Mutating a minibinder against ScpB

The starting design is a helical minibinder of 91 residues that rests its first helix against ScpB, a subunit of the bacterial SMC-Scp complex, with support from its second helix. All structures and outcomes here come from computational prediction and assessment of the interface, not from measurement.

Target sequence: MEREKIKLIIEVLLFTSHEPLTEKSLTEVLEGVDKESIKKALGELRKEYQEKRNLEIREVAGGYQIFTSPDYAPWIEKLHRTRPTKLSQAALETLAMVAYNQPVIRAEIESIRGVDVSGVLYTLLEKNLIKILGKKKVIGRPLLYGITDDFLKYFGLKDVSELPSVKEVKEMIPNRKSAKTSQKTQKSLRSSRALGALAVAKEEVSDETEEPKEEN

Starting design: SNILDLLEYFEQEFDDAMRIIRRGDASPEEREAIRRKLAFLDERLAELGARVGRMLDFAQRRGITVRIGGKTLQEILDAIRELRRQVRALM

Residues numbered above 100 all belong to the target. The binder's L6, Y9, F10, F40 and R44 gather around the target's Y122, with L6 and Y9 also reaching L125. Its E13 and D16 form salt bridges with R106, while N2, D5, Y9 and Q12 hydrogen bond to the target's backbone. Each new design is compared with the working design, the best one so far.

The first design combines D5P and Y9M and is predicted to strengthen binding. In the first helix, proline gives up aspartate's hydrogen bond to the I132 backbone. Methionine loses tyrosine's bond to S118 but nestles against S118, L121, Y122 and L125, while Q12 and E13 gain hydrogen bonds. A flexible nonpolar chain may fit this patch better, though the credit cannot be divided. Both mutations carry forward.

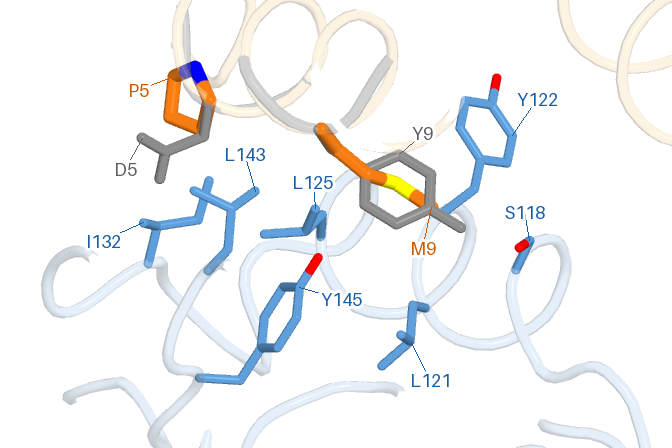
Y9M and D5P near target L121, Y122, L125 and I132, with old side chains in gray, new ones in orange and target residues in blue. Here and below, any dashes link polar atoms that lie close in one sampled model; some don't hold up in repeat predictions, and the text doesn't count them.

E13F with F40Y underperforms badly in silico. The model cannot place this binder reliably, so its contacts are unknown. Phenylalanine cannot make E13's salt bridge to R106, and tyrosine adds a hydroxyl where F40 meets S118, G119 and Y122. Either could be responsible.

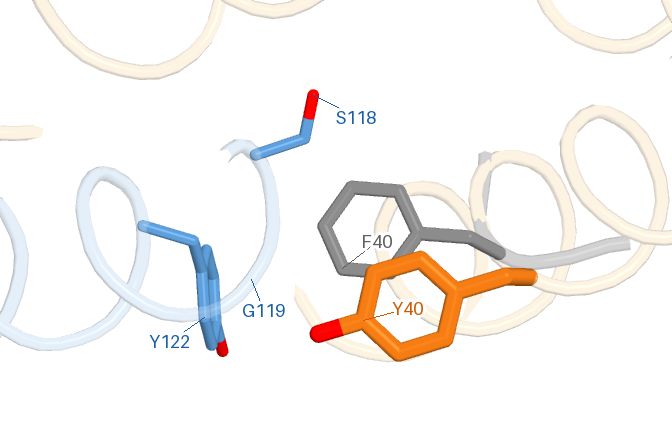
F40Y overlaid on the earlier pose, beside target S118, G119 and Y122.

Pairing L6F with R54D is predicted to weaken binding. The ring at position 6 adds contact with E126, but M9 loses L125, E8 loses I132 and Q12 loses its bond to G140. Since position 54 makes no lasting contact, the added bulk may be displacing its neighbours.

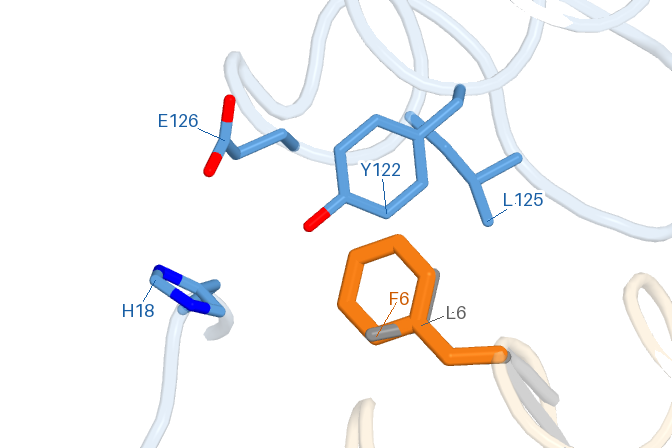
L6F beside target Y122, L125 and E126.

N2Q outperforms the working design in silico and is kept. In the binder's opening loop, asparagine bonds to the backbone of L125 and E126. Glutamine, one carbon longer, lies against E126 and N128 and hydrogen bonds to N128, so the extra reach seems useful.

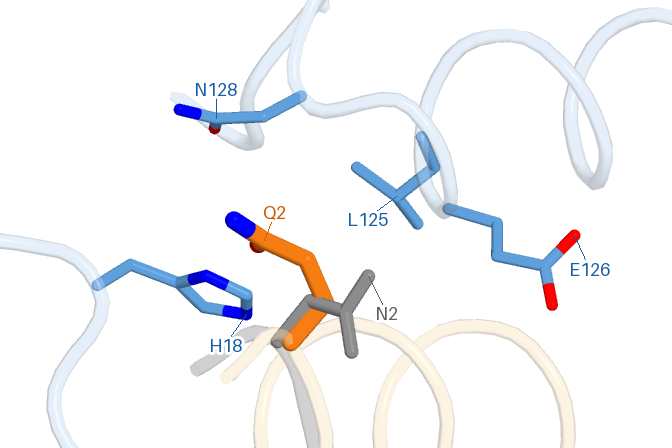
N2Q with target L125, E126 and N128.

On its own, F40L is predicted to weaken binding greatly. Phenylalanine reaches from the second helix to G119 and Y122, whereas leucine has no stable contact, and M9, Q12 and E13 each lose an interaction. Glycine leaves an open patch on the target helix, which a broad ring probably covers better.

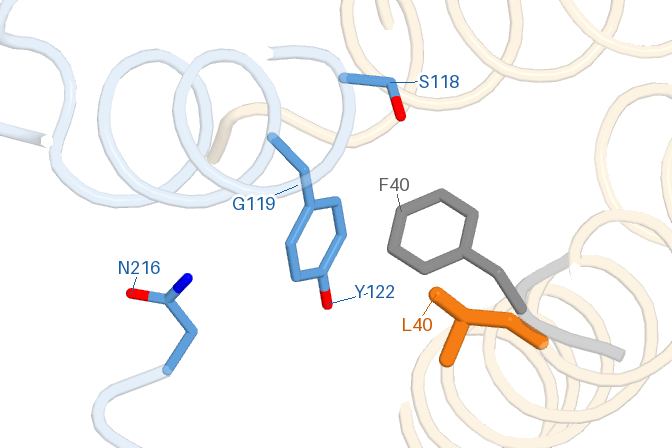
F40L facing target S118, G119 and Y122.

R36K leaves predicted binding essentially unchanged and is not adopted. This second-helix swap preserves the positive charge, and neither side chain holds on to the target.

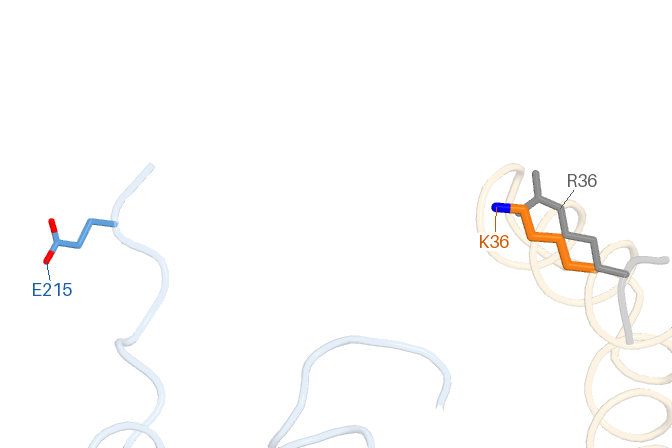
R36K shown with target E215.

Together, Q12N and A46S are predicted to strengthen binding, and both join the working design. The shorter amide at position 12 stays against L143 while its hydrogen bond moves from the backbone of G140 to that of R141. That shift is a plausible cause, since position 46 is off the interface, but neither mutation is tested alone.

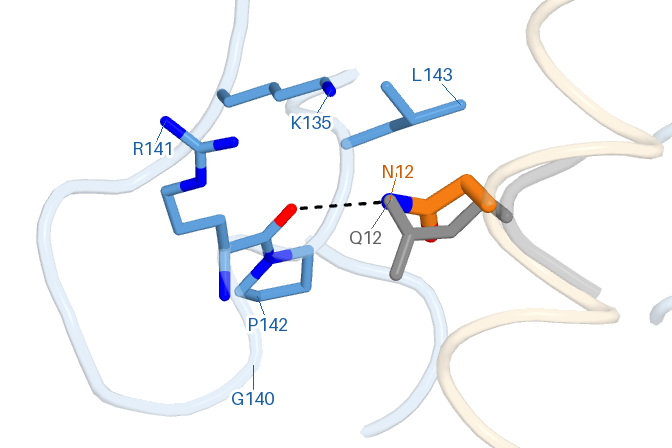
Q12N beside target G140, R141 and L143.

The design with F10L, D15E and A79I outperforms in silico, so all three are retained. Leucine touches Y122 as phenylalanine does, and positions 15 and 79 make no regular contact before or after. The contacts do not explain the gain.

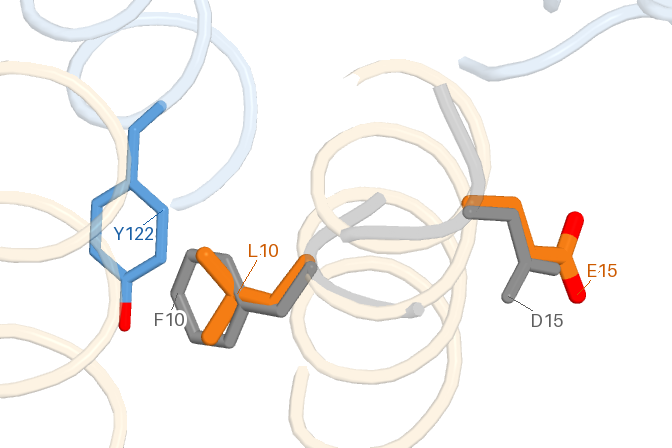
F10L and D15E shown with target Y122.

Combining Q2E, E8K and R67K sharply weakens predicted binding. Glutamate at position 2 loses glutamine's hold on L125, E126 and N128, perhaps because it cannot donate hydrogen bonds and is repelled by E126. The binder's R51 also loses a salt bridge to E126, and N12 its bond to R141. K8 still touches I132 and L143, and position 67 stays out of contact.

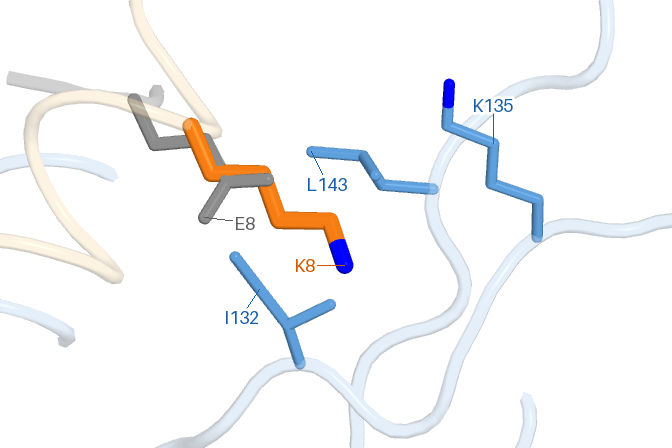
E8K near target I132, K135 and L143.

L6Q plus V66F underperforms in silico. Glutamine keeps Y122 and E126 but lets go of L125, a nonpolar partner that probably suits leucine better. Q2 also loses its backbone bond and F40 slips off Y122, while loop position 66 remains off the interface.

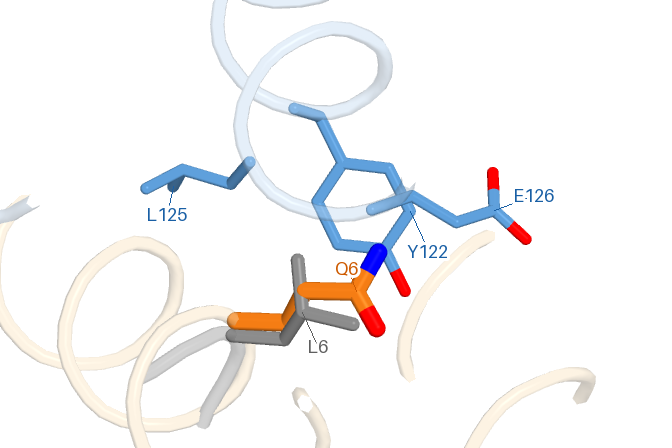
L6Q with target Y122, L125 and E126.

L10N and E13M are predicted to weaken binding by a wide margin. Polar asparagine only grazes Y122. Methionine touches S118 but forfeits glutamate's hydrogen bond there and its salt bridge to R106, and the binder's K37 loses a bond to S118 too. Both positions appear to lose the chemistry their partners favor.

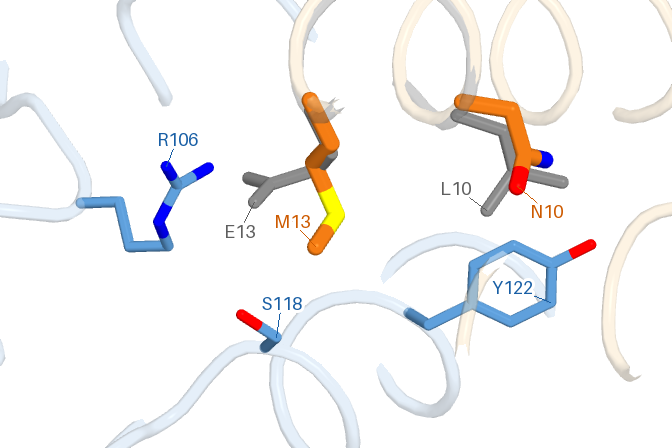
E13M and L10N near target R106, S118 and Y122.

With L6Y, F40M and I64Y, the design heavily underperforms in silico. No dependable binding arrangement emerges. Position 64 has no contact to lose, so suspicion falls on the two changes around Y122, a bulkier residue at 6 and the loss of the ring at 40.

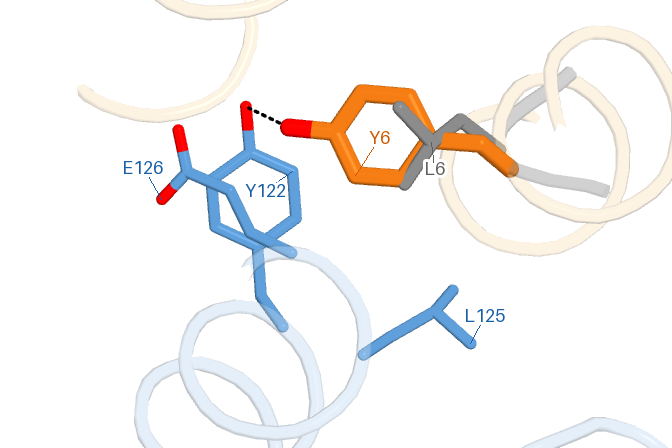
L6Y beside target Y122, L125 and E126.

P5D with R44K is predicted to weaken binding. Restoring aspartate recovers the bond to the I132 backbone in place of proline's contact with L125, and lysine touches Y122 as arginine does. Q2 gains a backbone bond but loses packing against N128, while the N12 bond and R51 salt bridge disappear. One recovered hydrogen bond may not repay losses elsewhere.

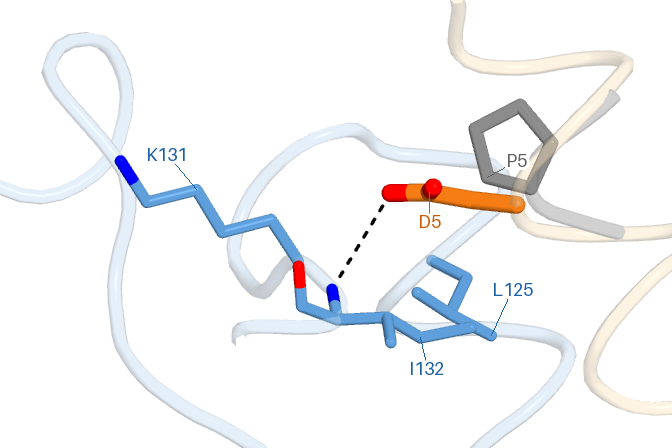
P5D near target L125, K131 and I132.

M55V performs about the same in silico, and the working design keeps methionine. Neither residue at this second-helix position engages the target consistently.

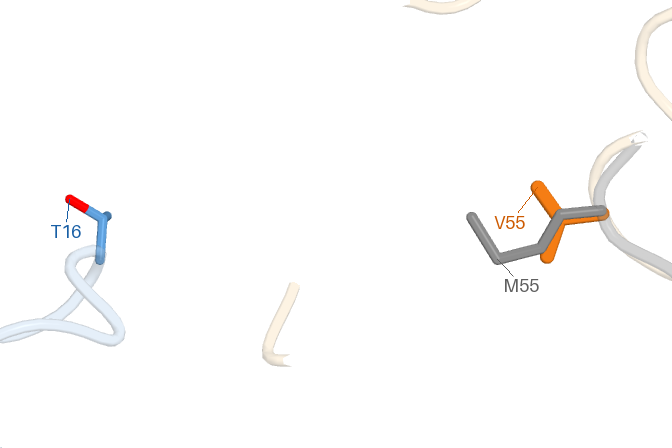
M55V shown with target T16.

A design carrying L6M, D16S and R44F underperforms in silico. Methionine misses L125, and serine gives up the salt bridge to R106. F44 maintains contact with Y122, but F40 loses it, and E13 no longer bonds to S118. Any of these losses could contribute.

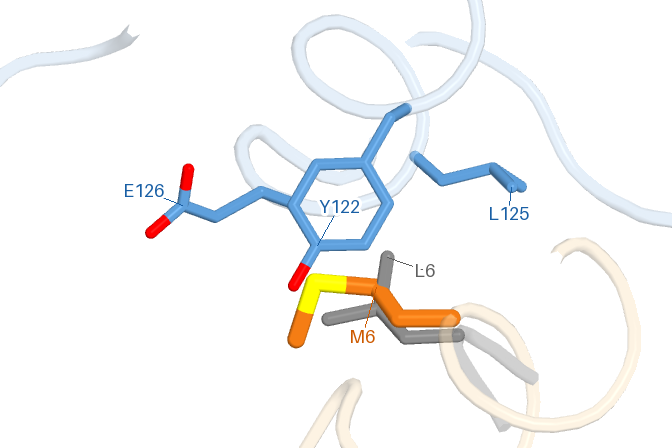
L6M facing target Y122, L125 and E126.

Predicted binding weakens greatly with L6N and F40M. Asparagine gains a hydrogen bond to the Y122 backbone but leaves L125 and E126, and Q2 loses its bond to L125. Methionine retains only S118 among the ring's partners. The new polar bond seems a poor trade for so much packing.

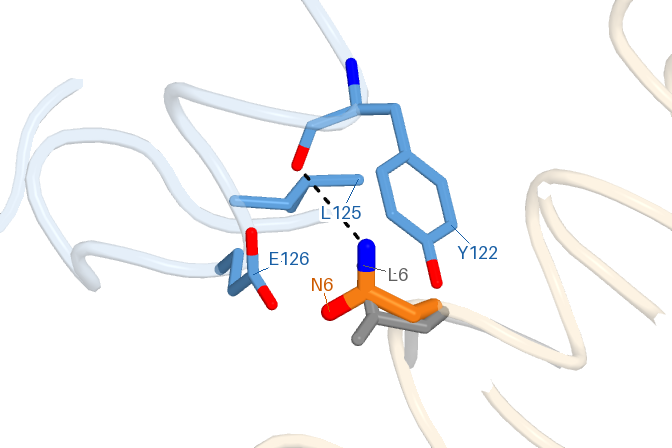
L6N with target Y122, L125 and E126.

E8P, L10F and F40V together underperform severely in silico, leaving the binder's placement uncertain. Proline replaces a residue that lies against I132 and L143 and, being deeper into the helix than P5, may distort it. Valine removes the ring at 40, while position 10 returns to its starting residue. Their effects cannot be separated.

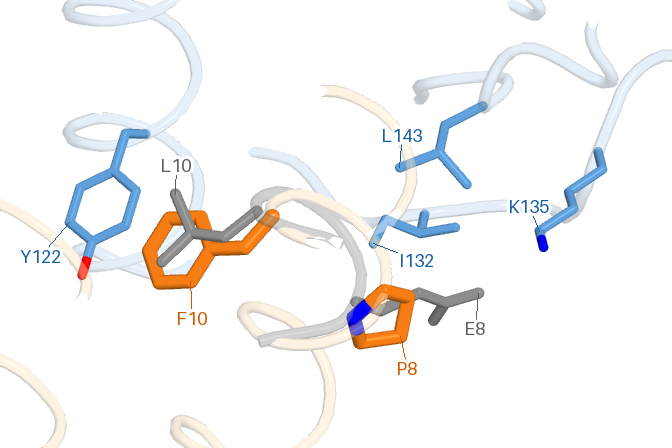
E8P and L10F overlaid on the earlier pose, near target Y122, I132 and L143.

L10K alone is predicted to weaken binding drastically. Leucine sits against Y122, and with lysine the model finds no convincing complex. A likely reason is the cost of putting a charge into this largely nonpolar cluster.

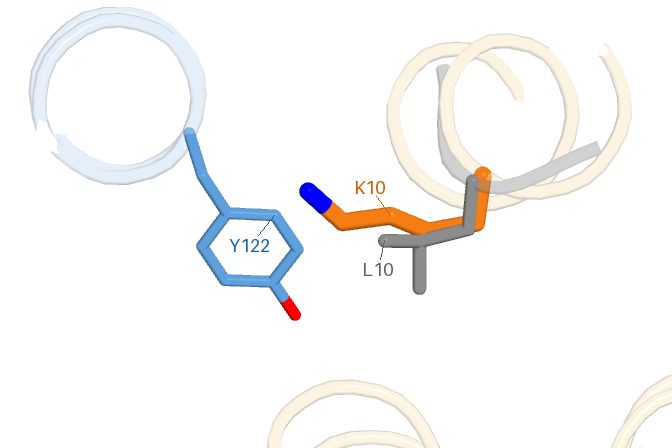
L10K overlaid on the earlier pose, beside target Y122.

The best design overall is the one completed by F10L, D15E and A79I, which also carries N2Q, D5P, Y9M, Q12N and A46S. It far outperforms the starting design in silico, and its interface is predicted with confidence.

Final design: SQILPLLEMLENEFEDAMRIIRRGDASPEEREAIRRKLAFLDERLSELGARVGRMLDFAQRRGITVRIGGKTLQEILDIIRELRRQVRALM

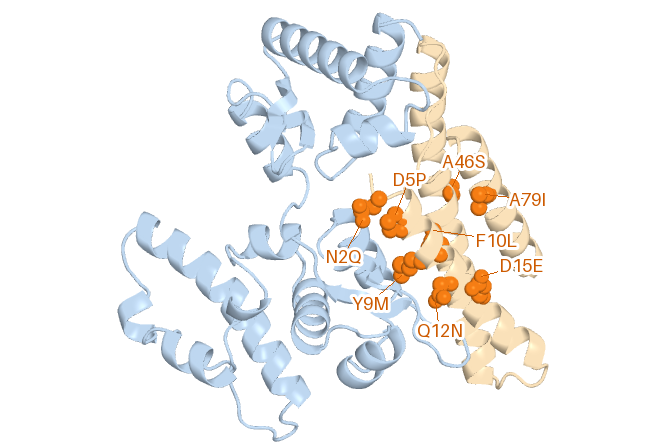
The final complex, with the target in pale blue, the binder in pale orange and side chains that differ from the start as orange spheres.

Against this target, the predictions favor a nonpolar cluster around Y122 and L125, built from the binder's L6, M9, L10 and F40 and flanked by P5 and R44. The clearest evidence is for keeping phenylalanine rather than leucine at 40 and leucine rather than lysine at 10. Every design that replaces L6 also fares worse, though always with other mutations present.

Around that cluster, they favor acidic residues at 13 and 16 facing R106, glutamine at 2 reaching N128, asparagine at 12 bonding to the R141 backbone, and R51 paired with E126. They argue against smaller side chains at 40, polar ones at 6 or 10, aromatic bulk at 6, an acid at 2 and removing the partners of R106. Conservative swaps away from the interface, at 36 and 55, make little predicted difference.